User: How does an antibody grip a surface where arginines and acidic side chains lie among exposed hydrophobic ones? The target is a DUF2017 domain-containing protein from Opitutae.

Target sequence: MREVALPLLDDVLRELSGQDSPDERRYLPPPDDPELRETWIENLREDHHSDLAASRRLVQDPSLGTDEPLSIEPEAAESALRGLTAARLRLRELHLVDMTDSSLEEGDFEFEKLNSREQQGYLAYALAAALQENLVLLLGP

Starting antibody Fv: VH: EVQLVESGGGLVQPGGSLRLSCAASGFHILLDQMHWVRQAPGKGLEWVAVIDALRNSTAYADSVKGRFTISADTSKNTAYLQMNSLRAEDTAVYYCARNSADIPRVLDYWGQGTLVTVSS VL: DIQMTQSPSSLSASVGDRVTITCRASQDIYKLLAWYQQKPGKAPKLLIYSASKLESGVPSRFSGSGSGTDFTLTISSLQPEDFATYYCQQSDDYPLTFGQGTKVEIK

Structure prediction before any mutation:
């Protein structure tokens, strides 16, 4: 499971890191003012790269696959959460085209009936979701 | 399982204020966008506001800008709608709804709504 | 803002009938359209997203089609539980906007 899910998740994060800008569909609308809009776009690009970098550091952490606890600063955890969301969306586009978060959350599918590409994509998607859940718990109240 | 429970509706005079709450369970509101949508009695649906707590960003319908404020307390997994300077035309059932990040701007789970009546 | 116009405003049909509801956007929204069902006294429920994709748990008698500005929701064989109001919603841009609704009544 992890032998396939981690490499695929890291590959998706690497692909996204190579892109110059994020998928704007995930962001709320930019300001109407042209100067504020330009600054907003620059901030999006910077956040995109830093978020994906934080997610990749998490995924590449040697303690994943061991019993050692994860240690991560709150700001890095928030950045990693955003990067993992981007990876989940990309995995859905590449591997899970006809599935939604709600269908995956409700278990409204049979894993054994998925093809190999979908199975690998789902395992990577589920890993990203599990990492996000752990990060949310670490950020706690 | 995903649940959204609105509260805080009631009767208020024009010019008054009211704060609505949306308690979420079965998911973390930090990971999804939370919306408010309203429906005046016998009328259709009108989008009101959205918050993306992870990016600390918001957007509003023109009809409520400057009067309503959407917010979230991620430690309580709860979204809020602060409504000020209320008008009779704000009378509606207010729903909170979730947009998971996977399909932008589509509302896959809704609460049952809370009624706000603005009457003199 | 993107205006959404639904047609008809209401209709009556018998159980087993094929029902068609249309929705027109004021500009090209590609396939970024959702359909919701709302039963009396209840919150809306997502039926279809991306013009034609069925949400999990929605009966297969519901289908959606269209792209650009013209979209259709079809109920292939109307059932008694399909008595409801149906809304389209464009998911292309903020503010999110809904059609005015189509009330489906069973004869």
């Amino acid at each position: 499971m992890r032998e396939v899910a981690l490499p695929l998740l890291d590959d998706v994060l690497r692909e996204l890191s190579g892109q110059d800008s994020p998928d704007e569909r995930r962001y709320l609308p930019p300001p109407d003012d042209p100067e504020l809009r330009e600054t907003w776009i620059e901030n999006l690009r910077e956040d995109h790269h830093s978020d994906l970098a934080a997610s990749r550091r998490l995924v590449q952490d040697p303690s994943l696959g061991t019993d050692e606890p994860l240690s991560i600063e709150p700001e890095a955890a928030e950045s990693a959460l955003r990067g993992l969301t981007a990876a989940r969306l990309r995995l859905r586009e590449l591997h899970l085209v006809d599935m939604t978060d709600s269908s995956l959350e409700e278990g409204d599918f049979e894993f054994e009936k998925l093809n190999s590409r979908e199975q690998q994509g789902y395992l990577a998607y589920a890993l990203a979701a599990a990492l996000q859940e752990n990060l949310v718990l670490l950020l706690g109240p | 399982e995903v649940q959204l429970v609105e509260s805080g509706g009631g009767l208020v005079q024009p010019g008054g204020s009211l704060r609505l709450s949306c308690a979420a369970s079965g998911f973390h509101i930090l990971l999804d966008q939370m919306h408010w949508v309203r429906q005046a009695p016998g009328k259709g649906l009108e989008w009101v506001a959205v918050i993306d707590a992870l990016r600390n960003s918001t957007a509003y319908a023109d009809s409520v800008k400057g009067r309503f404020t959407i917010s979230a307390d991620t430690s309580k997994n709860t979204a809020y709608l602060q409504m000020n300077s209320l008008r009779a035309e704000d009378t509606a059932v207010y729903y909170c709804a979730r947009n998971s990040a996977d399909i932008p701007r589509v509302l896959d789970y809704w609460g049952q709504g809370t009624l706000v009546t603005v009457s003199s | 803002d993107i205006q959404m116009t639904q047609s008809p405003s209401s209709l009556s049909a018998s159980v087993g009938d094929r029902v068609t509801i249309t929705c027109r956007a004021s500009q090209d929204i590609y396939k970024l359209l959702a359909w919701y069902q709302q039963k009396p006294g209840k919150a809306p429920k997502l039926l279809i997203y991306s013009a034609s994709k069925l949400e999990s748990g929605v009966p297969s008698r519901f289908s959606g089609s269209g792209s650009g500005t013209d979209f259709t929701l079809t109920i292939s064989s109307l059932q008694p539980e399909d008595f409801a109001t149906y809304y389209c919603q464009q998911s292309d841009d903020y503010p999110l906007t809904f059609g005015q609704g189509t009330k489906v009544e069973i004869k």

Reply: It has to cover the greasy patches while giving nearby charges suitable partners. Every structure and outcome here is a computed prediction, with nothing measured experimentally. Numbering is sequential along each chain, and antibody residues are marked heavy or light.

User: Heavy His28 rests against target Val136. What does swapping histidine 28 to tyrosine do?

Reply: The design ranks higher and becomes the running best. The tyrosine keeps that contact, lies against target Glu133 and hydrogen bonds to it. Its longer reach probably lets it serve both the hydrophobic and acidic parts of this helix.

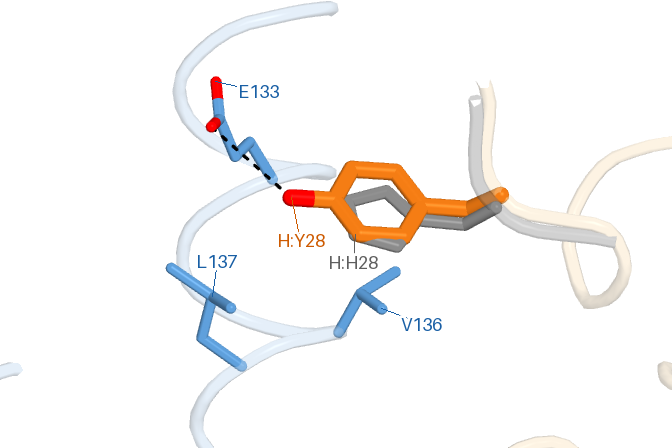
Heavy histidine 28 to tyrosine near target Glu133, Val136 and Leu137, with the old side chain gray, the new orange and the target's residues blue. Throughout, dashed lines are the polar contacts of just the one model drawn; the text goes by what most predictions agree on, which may be fewer bonds.

User: Light Leu32 only grazes target Arg25. What about leucine 32 to tyrosine?

Reply: Computed binding goes up, and the swap is kept. The ring settles against target Arg25, plausibly because an aromatic face suits arginine's flat, charged end. Nearby, the light Ser91 backbone gains a hydrogen bond to that arginine.

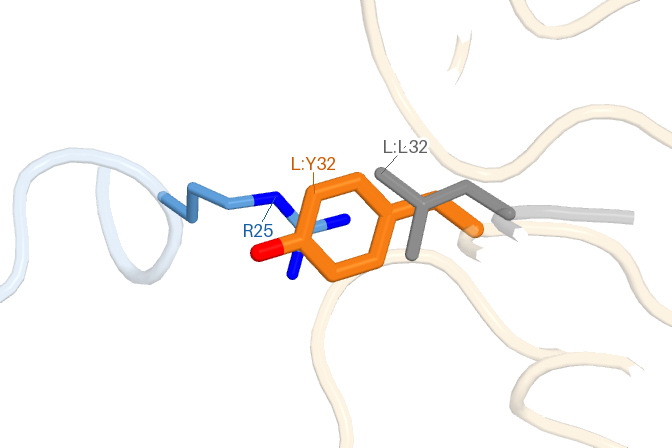
Light leucine 32 to tyrosine beside target Arg25.

User: Given that backbone bond, how does light serine 91 to arginine fare?

Reply: It ranks lower, so serine stays. The bond survives, but a positive charge now sits close to target Arg25. Repulsion is a likely cause, perhaps with crowding.

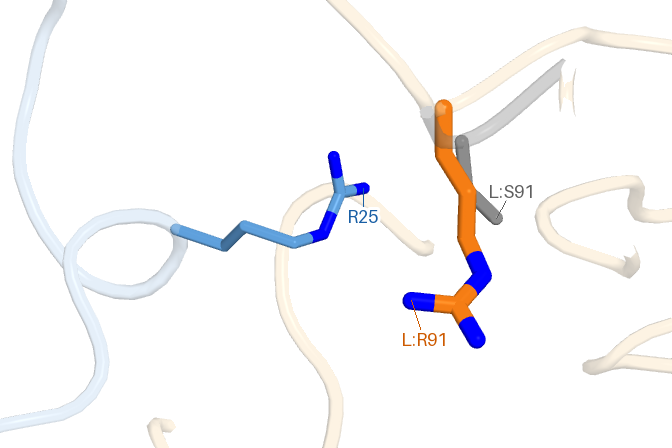
Light serine 91 to arginine beside target Arg25.

User: Take heavy asparagine 99 to glutamine, heavy isoleucine 103 to valine and light glutamate 55 to glutamine. Only the glutamate has a steady contact, a hydrogen bond to target Ser102.

Reply: Computed binding goes down, and the set is dropped. Light Gln55 merely brushes that serine, and neither heavy position engages the target. The lost bond may matter, but no swap is isolated.

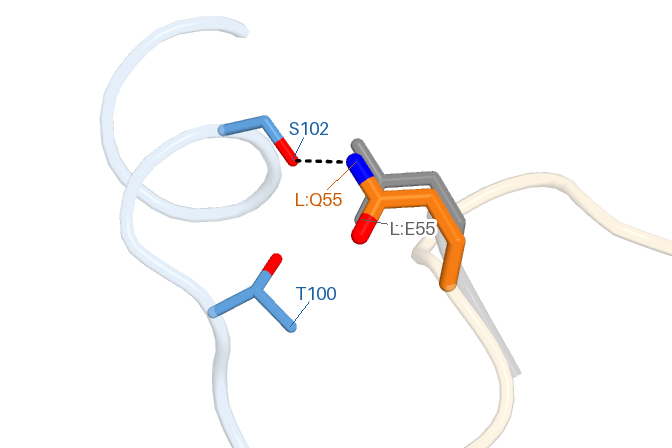
Light glutamate 55 to glutamine near target Thr100 and Ser102.

User: Heavy Leu30 skims target Leu81, Val136 and Leu139. Heavy Ser57 leans on target Leu28, which heavy Thr58 just reaches. What of leucine 30 to valine, serine 57 to asparagine and threonine 58 to valine?

Reply: Together they rank lower than the running best. Heavy Val30 sits against target Val136, the contacts with target Leu28 persist, and light Tyr49 leaves target Thr100. These small shifts don't clearly explain the decline.

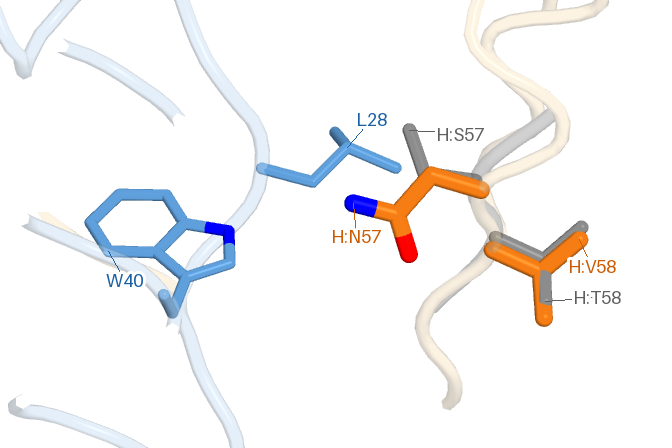
Heavy serine 57 to asparagine and threonine 58 to valine near target Leu28 and Trp40.

User: Heavy Leu54 nestles against target Glu78, Leu81 and Arg82. What happens with leucine 54 to glycine?

Reply: Computed binding falls, so leucine remains. Glycine makes a backbone hydrogen bond to target Arg82, but the packing disappears, and heavy Tyr28 loses target Glu133. The leucine probably covers this helix while steadying the neighbouring antibody loop.

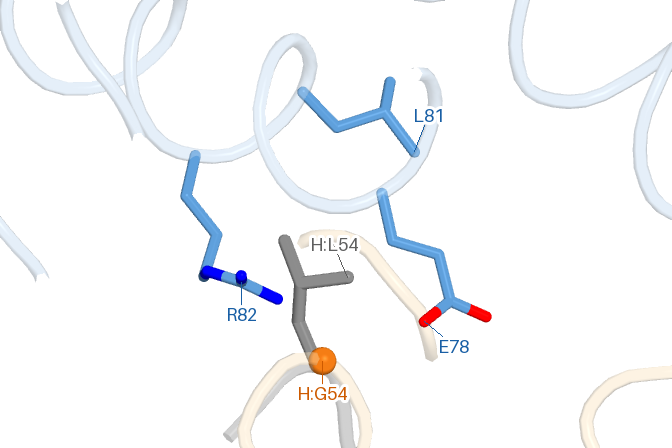
Heavy leucine 54 to glycine near target Glu78, Leu81 and Arg82.

User: Consider heavy alanine 59 to leucine, heavy aspartate 102 to serine and light aspartate 92 to glutamate. Heavy Ala59 hardly reaches target Leu28, and light Asp92 grazes target Arg25. Heavy Asp102 forms a salt bridge with target Arg92 but presses against the like-charged target Asp101.

Reply: This design ranks higher, and all three swaps carry forward. Heavy Leu59 covers target Leu28 and Pro29. Heavy Ser102 hydrogen bonds to target Arg92 and Asp101, and through its backbone to target Arg26 and Asp101. Light Glu92 makes a salt bridge and a backbone hydrogen bond with target Arg25. Better hydrophobic cover and relief of repulsion are both plausible, though this design cannot apportion the credit.

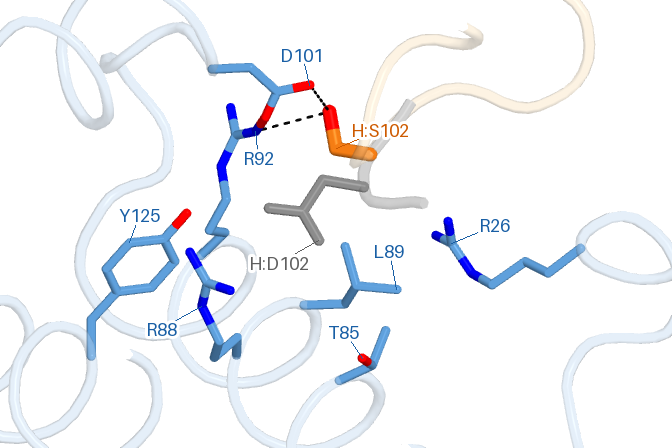
Heavy aspartate 102 to serine among target residues including Arg26, Arg92 and Asp101.

User: With light Glu92 paired to target Arg25, what does returning glutamate 92 to aspartate do?

Reply: The ranking is about level, and the running best keeps glutamate. Aspartate now makes the same bonds to that arginine, suggesting that the previous gain comes mainly from one or both heavy swaps.

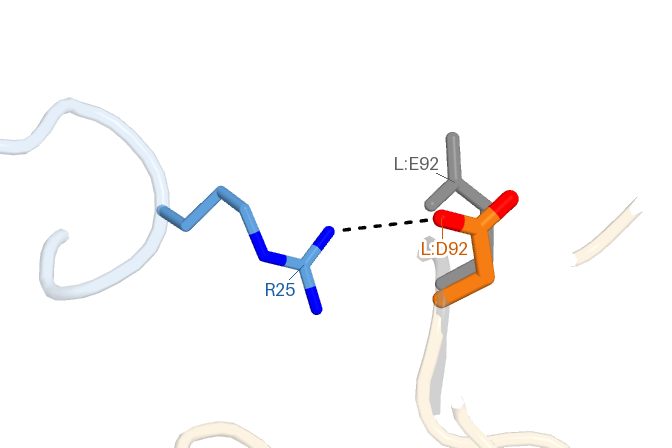
Light glutamate 92 to aspartate beside target Arg25.

User: On the heavy chain, what about leucine 54 to glutamate, arginine 98 to histidine and alanine 101 to tyrosine? The leucine covers its helix patch, the arginine pairs with target Glu105, and the alanine skims target Arg26, Leu89, Asp101 and Glu105.

Reply: Computed binding drops sharply, and none is kept. Heavy Tyr101 fits against target Thr85, Arg88 and Leu89, with hydrogen bonds to target Arg88 and Tyr125. However, heavy Glu54 holds only target Arg82, and heavy His98 loses the salt bridge. Those losses may outweigh the new contacts, or the bulky tyrosine may itself strain the fit.

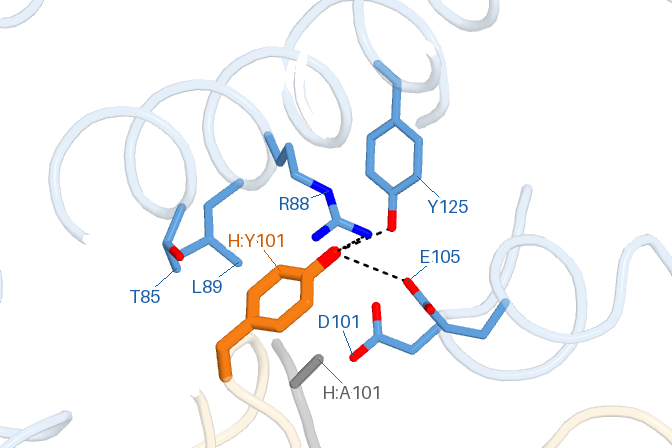
Heavy alanine 101 to tyrosine near target Thr85, Arg88, Leu89 and Tyr125.

User: Heavy Tyr28 holds target Glu133 and Val136, and heavy Leu31 meets target Leu81, Gln132 and Val136. Heavy Arg55 lies along target Tyr27 and Arg82 and pairs with target Asp47. How do tyrosine 28 to arginine, leucine 31 to phenylalanine and arginine 55 to lysine fare?

Reply: The combination ranks lower and is set aside. Heavy Arg28 forms a salt bridge with target Glu133, and heavy Phe31 keeps the leucine's partners. Heavy Lys55 retains its salt bridge but no longer lies against target Arg82. Shape may matter more here than an added charge pair, though the responsible swap is unknown.

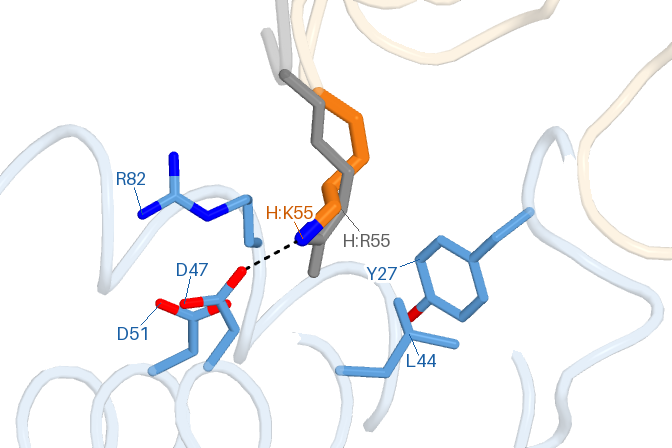
Heavy arginine 55 to lysine near target Tyr27, Asp47 and Arg82.

User: Heavy Ala101 still makes only glancing contacts. What about alanine 101 to glutamate alone?

Reply: Computed binding is essentially unchanged, so alanine stays. The glutamate forms a salt bridge with target Arg88 and touches target Leu89, but approaches target Asp101. Attraction and repulsion may roughly cancel.

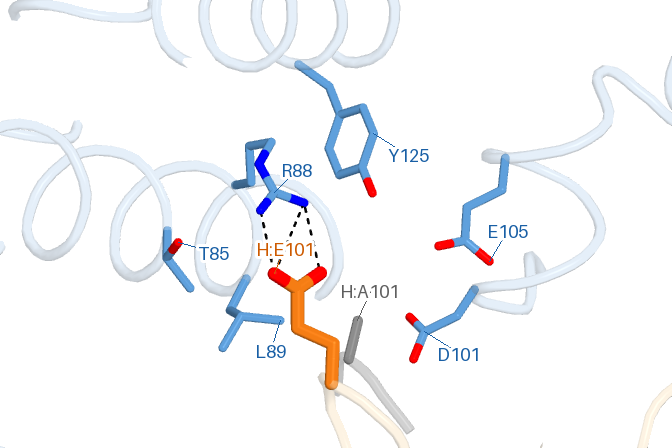
Heavy alanine 101 to glutamate near target Arg88, Leu89 and Asp101.

User: Suppose heavy leucine 54 to glutamine comes with heavy serine 102 to aspartate and light tyrosine 94 to glycine. The leucine sits on its helix, the serine links target Arg92 and Asp101, and the tyrosine covers target Leu28 and Pro29.

Reply: That design ranks far lower than the running best. Heavy Gln54 retains only target Arg82, and heavy Asp102 restores both its salt bridge and its charge conflict. Light Gly94 scarcely reaches target Pro29, while heavy Leu59 also loses that loop. Uncovering both hydrophobic patches probably contributes, but the swaps' effects cannot be separated.

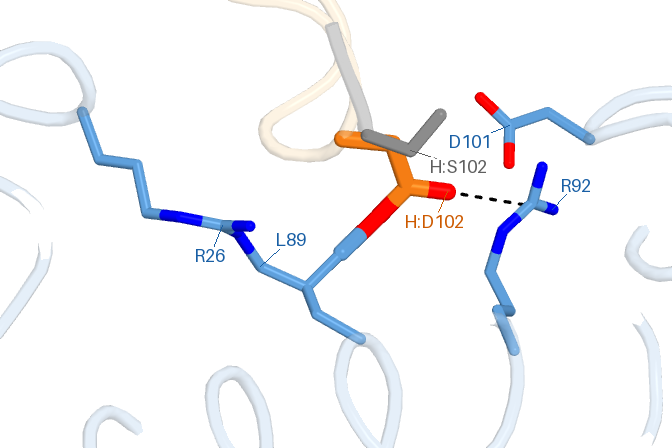
Heavy serine 102 to aspartate near target Arg26, Leu89, Arg92 and Asp101.

User: Heavy Arg105 lies against the like-charged target Arg25 and hydrogen bonds to its backbone. What follows from arginine 105 to valine?

Reply: Computed binding goes down, and arginine is retained. Valine finds no lasting contact, and heavy Ser102 loses a hydrogen bond to target Asp101. The arginine's reach and backbone bond seem to be worth more than any repulsion costs.

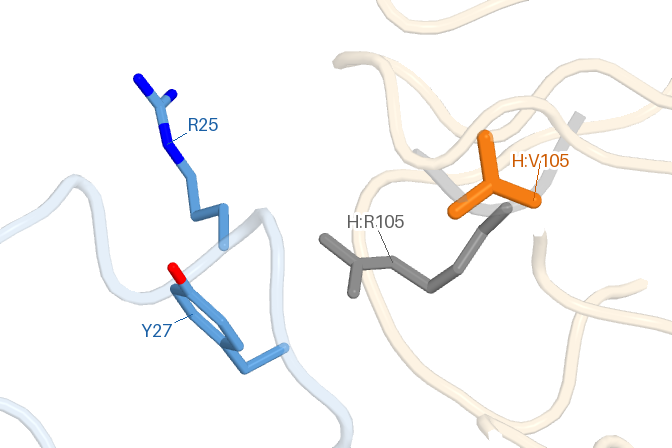
Heavy arginine 105 to valine near target Arg25 and Tyr27.

User: Heavy Asp52 touches target Leu28, heavy Leu54 spans target Glu78, Leu81 and Arg82, and heavy Tyr109 hydrogen bonds to target Glu106. What about aspartate 52 to glutamate, leucine 54 to isoleucine and tyrosine 109 to valine?

Reply: They rank lower, leaving the running best in place. Heavy Glu52 keeps target Leu28. Heavy Ile54 gains a backbone hydrogen bond to target Arg82 but misses target Glu78, and heavy Val109 has no steady partner. Either loss could contribute.

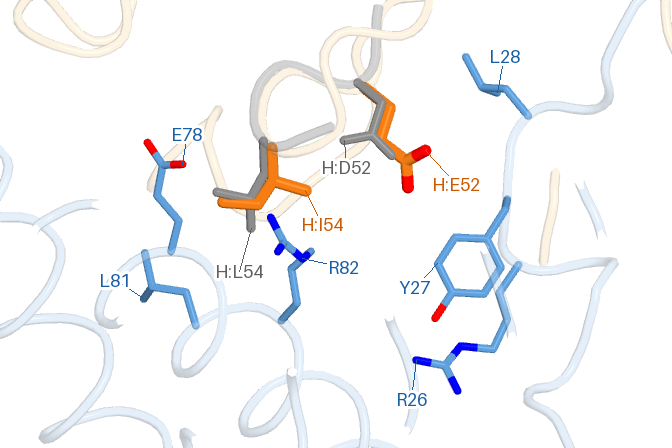
Heavy leucine 54 to isoleucine and aspartate 52 to glutamate near target Leu28, Glu78, Leu81 and Arg82.

User: Light Ser91 bonds to target Arg25 through its backbone. How does serine 91 to glycine compare?

Reply: It ranks about the same, and serine stays. The bond needs no side chain and persists. This fits the idea that arginine's trouble at this position is added charge or bulk.

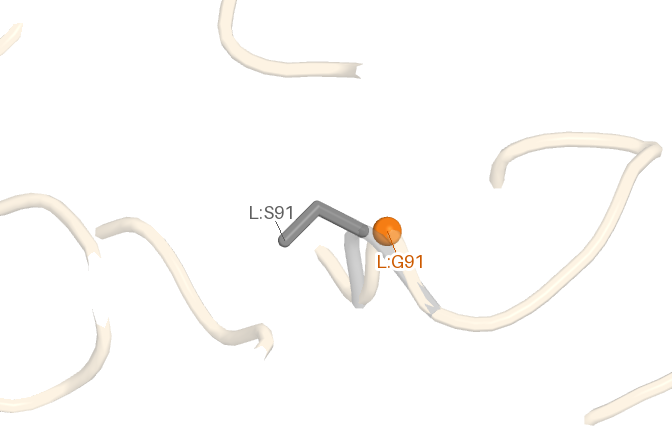
Light serine 91 to glycine, with no target residue close enough to be drawn.

User: Which design comes out best overall?

Reply: It carries heavy Tyr28, Leu59 and Ser102 with light Tyr32 and Glu92. It ranks far higher than the start, and its interface is predicted with confidence.

Final sequence: VH: EVQLVESGGGLVQPGGSLRLSCAASGFYILLDQMHWVRQAPGKGLEWVAVIDALRNSTLYADSVKGRFTISADTSKNTAYLQMNSLRAEDTAVYYCARNSASIPRVLDYWGQGTLVTVSS VL: DIQMTQSPSSLSASVGDRVTITCRASQDIYKYLAWYQQKPGKAPKLLIYSASKLESGVPSRFSGSGSGTDFTLTISSLQPEDFATYYCQQSEDYPLTFGQGTKVEIK

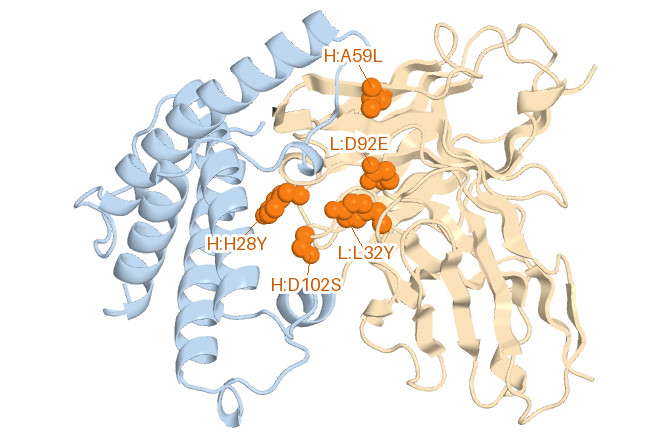
The whole final complex, with the target pale blue, the antibody pale orange and side chains that differ from the start as orange spheres.

User: So what does this target want from a binder?

Reply: The predictions favor tyrosine at heavy 28, against target Glu133 and Val136, and at light 32, against target Arg25. They also favor leucine at heavy 54, over target Glu78, Leu81 and Arg82, and arginine at heavy 105, reaching the backbone of target Arg25. Single swaps support each of these.

On the weaker evidence of grouped swaps, they favor hydrophobic cover of target Leu28 and Pro29 by heavy Leu59 and light Tyr94, a small neutral hydrogen bonder at heavy 102 between target Arg92 and Asp101, and heavy Arg98 paired with target Glu105. Light 92 accepts either acid, and light 91 accepts serine or glycine.

They disfavor arginine at light 91 and trimming heavy Leu54 or Arg105. Where the target's opposite charges sit side by side, an extra salt bridge need not raise computed binding.